Designing a small binder for a bacterial DUF4440 protein

A leucine on one of the target's helices lies where both helices of the starting binder meet it, with other greasy side chains, arginines and histidines nearby. The target is a bacterial DUF4440 domain-containing protein, possibly just one domain of it, and the binder is a 64-residue minibinder. All structures here, and the effect of every edit, come from computer prediction rather than measurement.

Target sequence: MNNDLNLVMLLERELLHPTTRANKQRIHALLSDDFQEVGASGQAFGKETVLAALPNESETTFSVHEMQAQQLSSDVILVTYRLEKHHAETMANSLRSSLWVRGSEHWKMRYHQGTLIR

Starting binder: MYEGFTEKEFEELYELASAFFDQPEADGFFNEKTFKVIYEVLADFIDGLTKEVFEEVVKRYLNQ

The two are predicted to dock like this:
Amino acid sequence: MNNDLNLVMLLERELLHPTTRANKQRIHALLSDDFQEVGASGQAFGKETVLAALPNESETTFSVHEMQAQQLSSDVILVTYRLEKHHAETMANSLRSSLWVRGSEHWKMRYHQGTLIR
Amino acid sequence: MYEGFTEKEFEELYELASAFFDQPEADGFFNEKTFKVIYEVLADFIDGLTKEVFEEVVKRYLNQ
């Protein structure tokens, strides 16, 4: 098993952990400076927008399903999974994809996209 | 020997966990609160990981 694939899947799971999501410094360390996310509306968000939104996530929990990782090159890994997001009395399913890139020493998330299903 | 893990499986766990411990560059990552996060993330990823086995991984990492 490629150790980098497992490491990146662990980092993806860590980013979903409530304690990590409450830790701006840790999120800043795990996202590349040119990080971009595309939401269901088709709008792109940068790193600063993501960091500003994190404090407003009270009472949200996540369940990860069917996570897979694929090495696209020596320094690029694609992660895919299905995410159940529970907030208040609602649940939303989405398919998620993330690109992780390795700079000098550390893997950082470069790109994330979620697509709502059902 | 640790319950549910052969020596080979423990070595593979140790290598993965060590890489995870070494990944962060942010100040304060390696502390008591992040150990809890690390354990919970690893336990969700690796079937059968107990706190006892995780503590042995951490003990080895800190003594290297």
């Amino acid at each position: 098993m490629n150790n980098d694939l497992n490491l990146v899947m662990l980092l993806e799971r860590e980013l979903l952990h409530p304690t990590t999501r409450a830790n701006k410094q840790r999120i800043h360390a795990l996202l590349s400076d040119d990080f971009q996310e595309v939401g269901a509306s088709g709008q792109a968000f940068g790193k600063e927008t993501v960091l500003a939104a994190l404090p407003n996530e009270s009472e949200t929990t996540f369940s990860v399903h069917e996570m897979q990782a694929q090495q696209l090159s020596s320094d690029v890994i694609l992660v895919t999974y299905r995410l159940e997001k529970h907030h208040a009395e609602t649940m939303a399913n989405s398919l998620r994809s993330s690109l992780w890139v390795r700079g000098s020493e550390h893997w950082k998330m470069r790109y994330h996209q979620g697509t709502l299903i059902r | 020997m640790y319950e549910g893990f052969t020596e080979k499986e423990f070595e593979e766990l140790y290598e993965l966990a060590s890489a995870f411990f070494d990944q962060p560059e942010a100040d304060g990552f390696f502390n008591e609160k992040t150990f809890k996060v690390i354990y919970e993330v690893l336990a969700d990823f690796i079937d059968g990981l107990t706190k006892e086995v995780f503590e042995e991984v951490v003990k080895r990492y800190l003594n290297q």

Edits and numbered positions always belong to the binder, while names such as L10, that leucine, belong to the target. Each variant is compared with the parent sequence, the best design up to that point.

Does binding survive V to A at position 37 intact? Yes, it is predicted to stay about the same. Like valine, alanine on this part of the second helix rests against the target's H17 and T19, while position 41 shifts from L10 toward H17. The extra methyl groups seem to add little here. With no gain, the parent sequence stays.

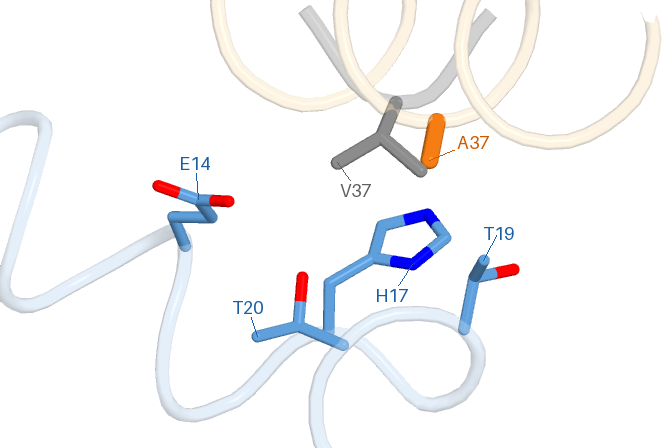
V to A at position 37 near target H17 and T19, with the old side chain gray, the new one orange and target residues blue. The close-ups each come from a single predicted structure, whose polar contacts are dashed; a bond that most other predictions lack is treated as absent in the text.

Is binding lost with L to F at position 42? No, the prediction is a gain. Both side chains reach from the second helix to the target's L10, so the partner is unchanged, but the broad ring may cover it more fully. This variant becomes the parent sequence.

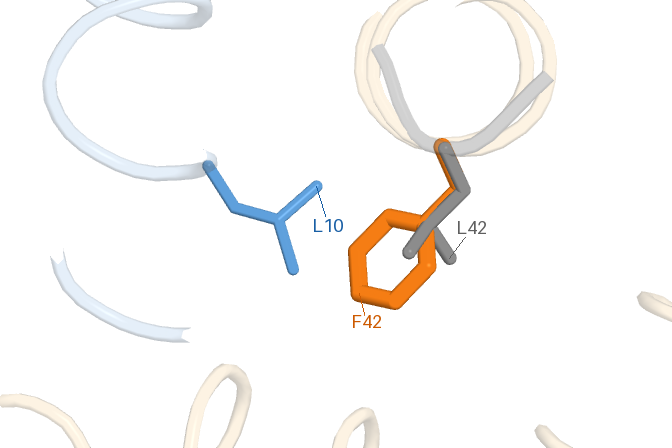
L to F at position 42, with target L10.

Do E to D at position 12 and L to G at position 16 improve recognition of the target? No, predicted recognition is far worse, and the model cannot place the binder reliably. Position 12 has no steady contact in the parent, whereas leucine 16, on the first helix, lies against the target's N6, L7 and L10. Glycine removes that side chain and tends to loosen helices, making it the likelier cause, though the edits are not separated.

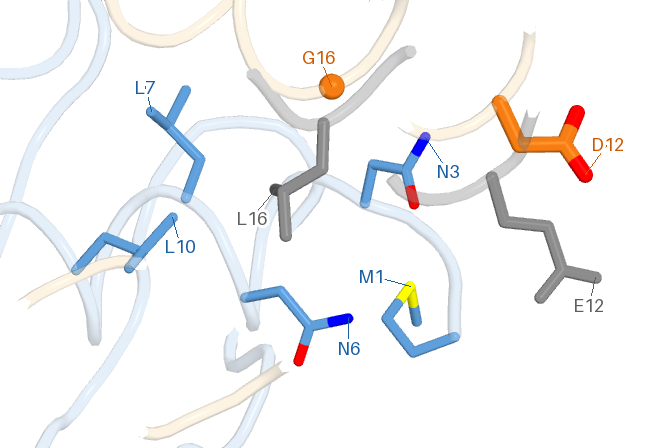
L to G at position 16 and E to D at position 12, with target N6, L7 and L10.

Is P to L at position 24 favourable or unfavourable for binding? Strongly unfavourable in the prediction, which settles on no dependable arrangement. The parent's proline, in the first helix, touches the target's H106, and its backbone hydrogen-bonds to R26. In this sequence, proline's rigidity may help hold those contacts in place.

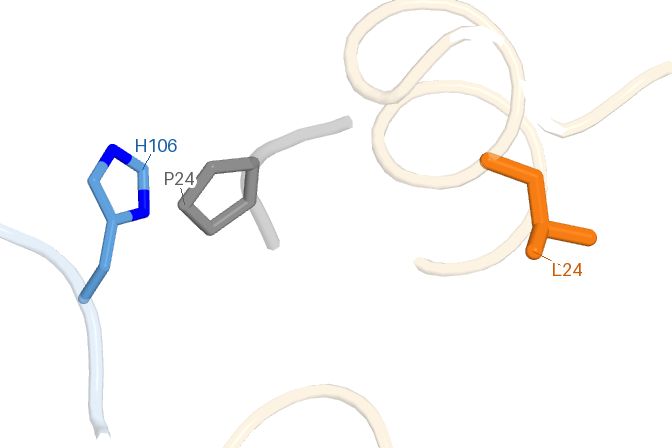
P to L at position 24, overlaid on the parent's pose, with target H106.

Does binding come through F to A at position 42 intact? No, it is predicted to weaken sharply, leaving the binder's placement uncertain. Leucine and phenylalanine both reach the target's L10 from here. Alanine is probably too short, and may also leave a hollow in the binder's own core.

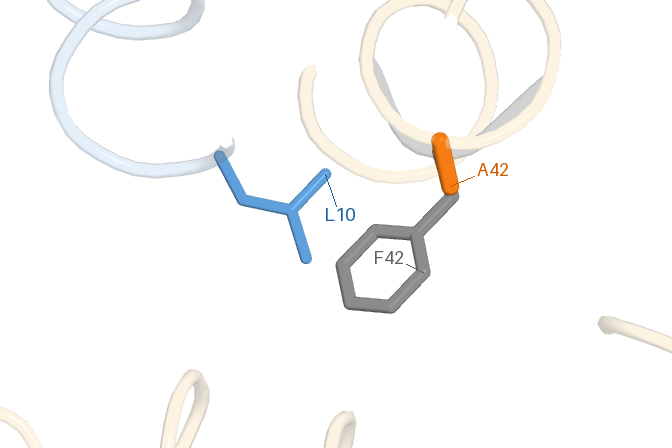
F to A at position 42, with target L10.

Is binding lost with P to L at position 24, D to E at 27, V to T at 41 and F to H at 45? No, predicted binding improves, and all four edits pass into the parent sequence. Aspartate 27 has no steady partner, but the longer glutamate forms salt bridges with the target's R26 and K108 and hydrogen-bonds to H106. Histidine 45 keeps a ring against M9 and L10 while adding hydrogen bonds to N6 and R13. Threonine 41, shaped much like valine, lies on L10, R13 and E14.

Elsewhere, phenylalanine 29 gains contact with the target's Q25 and A29, glutamine 23 moves from L11 to H106, and aspartate 44 loses its salt bridge to R13. Leucine 24 only grazes E14 and R26. No single edit can take the credit, but the leucine that fares badly alone is tolerated here, perhaps because glutamate 27 now secures that region.

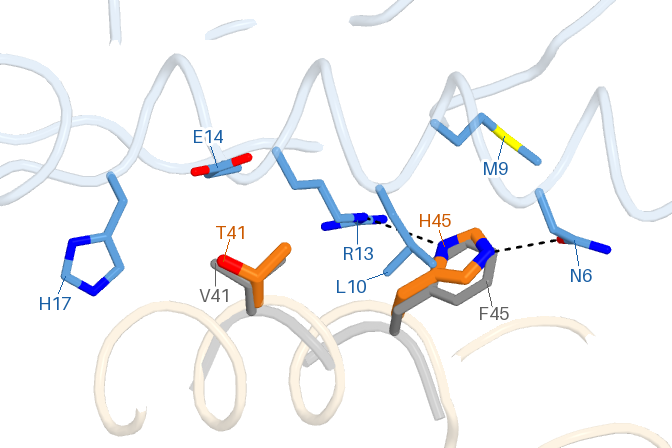
F to H at position 45 and V to T at position 41, with target N6, M9, L10, R13 and E14.

Do L to G at position 24, E to A at 27, F to R at 29 and D to E at 44 give better recognition? No, modelled recognition worsens. Glycine 24 makes only faint contact, and alanine 27 gives up the links to the target's R26, H106 and K108. Arginine 29, in a loop, pairs with E14 but brings positive charge close to R26. Glutamate 44 restores a salt bridge to R13 and glutamine 23 gains contacts, yet these apparently do not cover the losses.

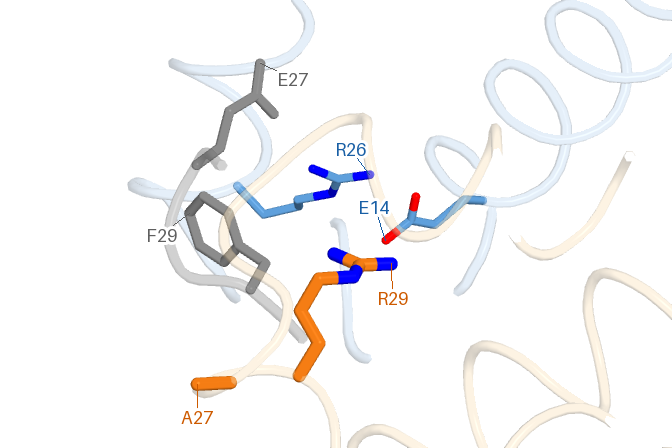
F to R at position 29 and E to A at position 27, with the parent overlaid on the new pose and target E14 and R26 drawn.

Are E to R at position 27 and E to M at position 40 favourable or unfavourable? The model finds them very unfavourable and yields no trustworthy complex. Arginine puts a positive charge where glutamate meets the target's R26 and K108, so repulsion is plausible. Methionine cannot reproduce glutamate 40's hydrogen bond to H17 well, which may also matter.

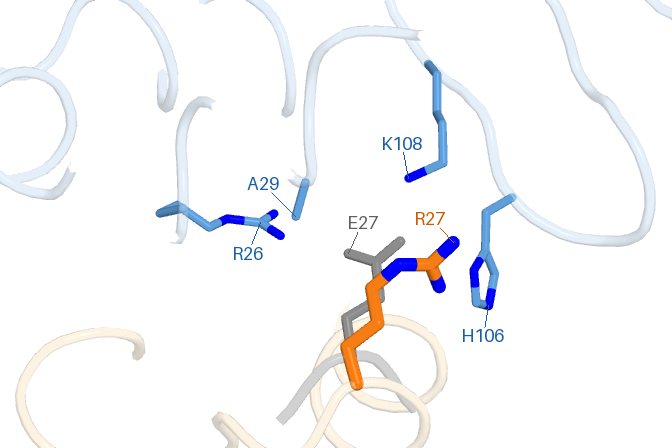
E to R at position 27, overlaid on the parent's pose, with target R26, H106 and K108.

Does binding survive L to I at position 16 and L to F at position 24 intact? No, it is expected to weaken. Isoleucine, which branches closer to the backbone, touches the target's N3 and N6 but lets go of L7 and L10. Phenylalanine 24 sits more firmly on E14 and R26, and glutamate 15 gains a hydrogen bond to N3. The lost leucine contacts may outweigh both.

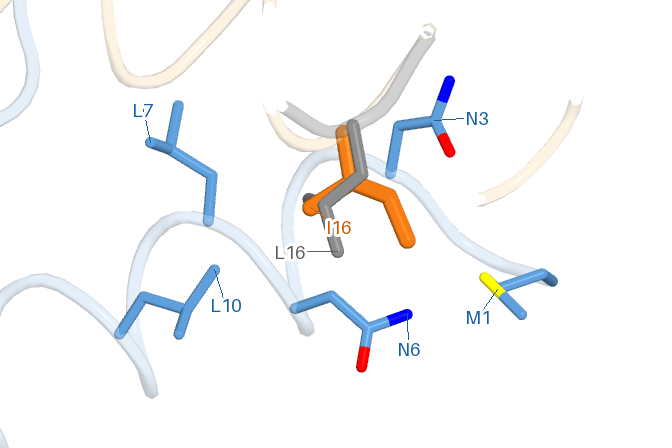
L to I at position 16, with target N3, N6, L7 and L10.

Is binding lost with A to P at position 26, F to R at 29, V to Y at 37 and F to L at 42? Yes, computed binding declines steeply. Tyrosine 37 adds a hydrogen bond to the target's E14, and leucine 42 still meets L10. But proline 26 and arginine 29 find no steady partners, the phenylalanine's contacts with Q25, R26 and A29 vanish, and glutamate 27 loses its bonds to H106 and K108. Proline may distort the helix just before that glutamate.

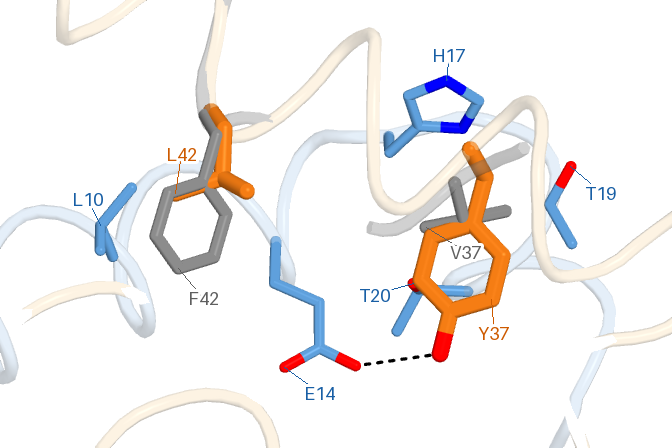
V to Y at position 37 and F to L at position 42, with target L10, E14, H17 and T19.

Does F to V at position 29 improve recognition? No, it is predicted to be much worse, with no convincing fit. The parent's ring spreads over the target's Q25, R26 and A29. Valine is also greasy, so this lone edit suggests that the loop needs the ring's size or flatness.

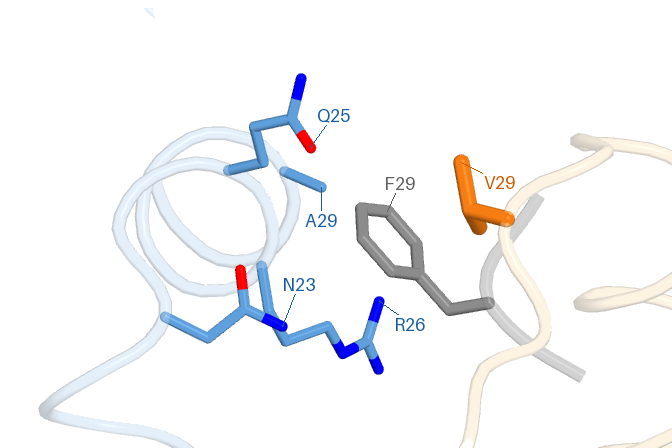
F to V at position 29, overlaid on the parent's pose, with target Q25, R26 and A29.

Are Q to F at position 23 and V to L at position 37 favourable or unfavourable? Heavily unfavourable by prediction, and the docking becomes unreliable. Glutamine 23 rests on the target's H106 and hydrogen-bonds to the backbone of W107, a bond that phenylalanine's ring cannot make. Leucine 37 adds bulk beside H17 and T19, and its share of the effect is unknown.

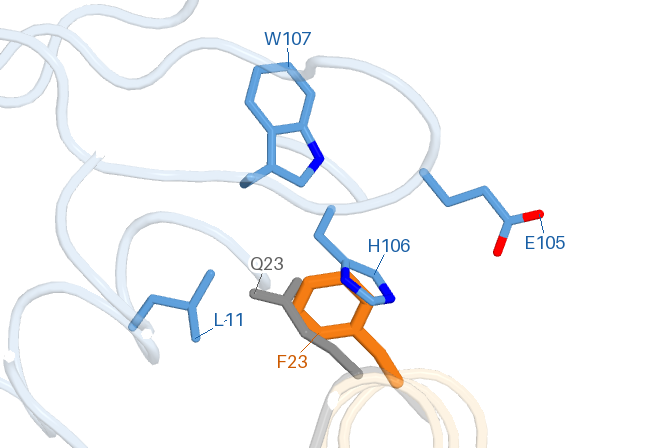
Q to F at position 23, overlaid on the parent's pose, with target L11, H106 and W107.

Does binding remain intact after E to S at position 27 and H to Q at position 45? No, predicted binding falls a long way, and no clear pose emerges. Serine lacks the reach and charge to pair with the target's R26 and K108. Glutamine can hydrogen-bond but has no ring to lay on M9 and L10. Either loss could contribute.

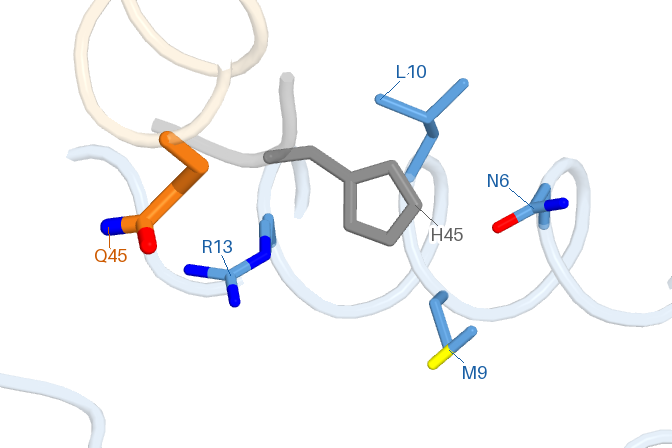
H to Q at position 45, overlaid on the parent's pose, with target N6, M9, L10 and R13.

Is binding lost with A to L at position 19 and F to L at position 42? No, the model shows a gain, and the pair enters the parent sequence. Alanine 19, on the first helix, only brushes the target's L7, while leucine reaches N3. Position 42 stays on L10, and glutamine 23 regains L11, though position 29 slips off A29 and position 45 no longer rests on R13. The added reach at 19 may help, but neither edit is tested alone in this parent.

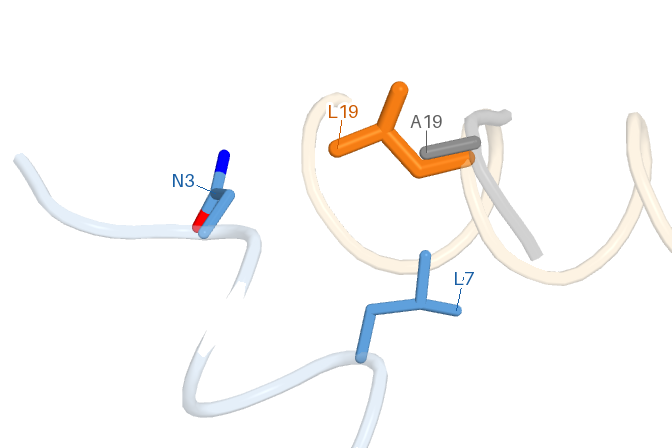
A to L at position 19, with target N3 and L7.

Do L to M at position 24 and V to I at position 37 sharpen recognition? No, predicted recognition worsens. Methionine settles against the target's R26, and isoleucine keeps valine's contacts with H17 and T19. Glutamate 27, however, loses its salt bridge to K108, a possible reason for the drop.

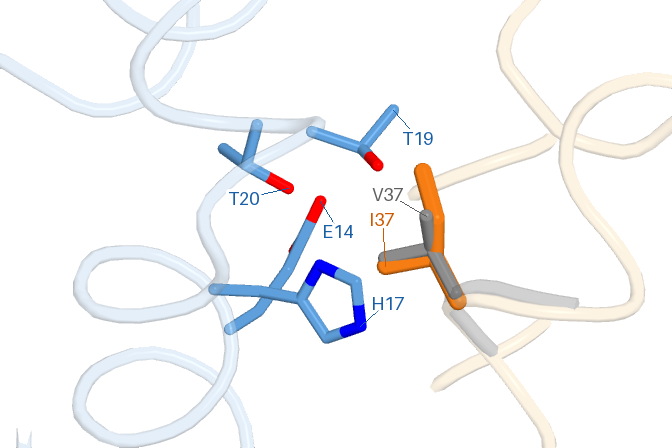
V to I at position 37, with target H17 and T19.

Are F to Y at position 20, L to F at 24, E to N at 27 and D to L at 44 favourable or unfavourable? Unfavourable, as modelled. Tyrosine 20 keeps the ring's contacts with the target's L7, L10, L11 and E14 and adds a hydrogen bond to E14. Phenylalanine 24 leans on E14 and R26, while leucine 44, like aspartate, hardly meets R13. Neutral asparagine 27 abandons R26, H106 and K108 and merely skims A29, which is probably the main cost.

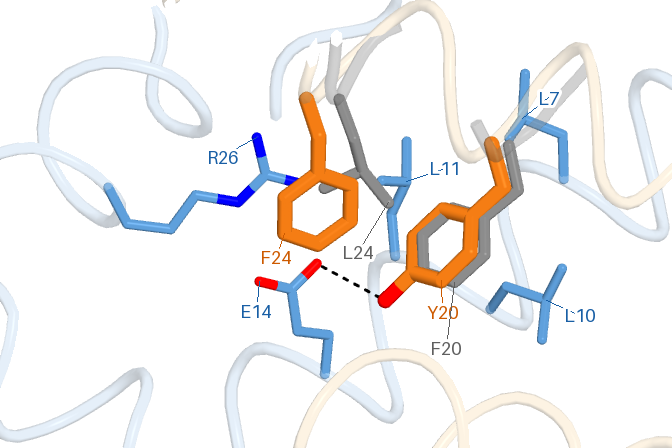
F to Y at position 20 and L to F at position 24, with target L7, L10, L11, E14 and R26.

The best design overall has leucines at positions 19 and 24, glutamate at 27, threonine at 41 and histidine at 45, with position 42 back at its original leucine. It is predicted to bind far better than the starting binder, through a confidently modelled interface.

Final binder: MYEGFTEKEFEELYELASLFFDQLEAEGFFNEKTFKVIYETLADHIDGLTKEVFEEVVKRYLNQ

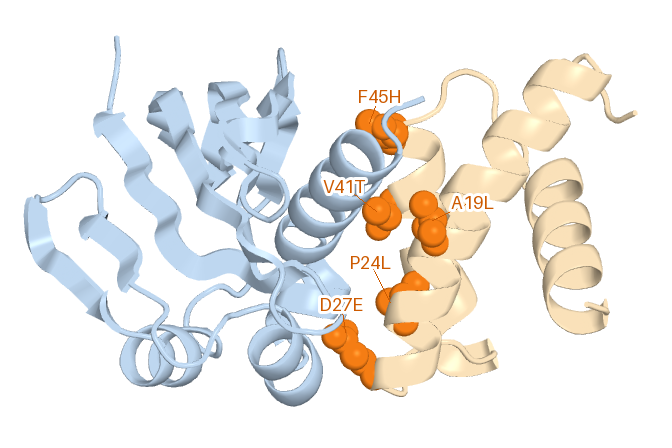
The final complex, with the target pale blue, the binder pale orange and side chains that differ from the start as orange spheres.

What does this target want from a binder? The predictions favor a greasy cover over its L10 and the neighbouring leucines, made by leucine at position 16, phenylalanine at 20 and leucine or phenylalanine at 42. Around it, the best design uses leucine at 19 for N3, threonine at 41 for R13 and E14, histidine at 45 for N6 and M9, and glutamate at 40 for H17. Across the site, the predictions favor glutamate at 27 facing R26, H106 and K108, glutamine at 23 for the W107 backbone, and phenylalanine at 29 over Q25 and R26. Valine or alanine suffices at 37, and the choice at 24 depends on the rest of the sequence.

The predictions argue against shrinking positions 29 or 42. Less directly, since these edits come in groups, they disfavor glycine or isoleucine at 16, proline at 26, positive charge near the target's R26, and any change that loosens glutamate 27's salt bridges.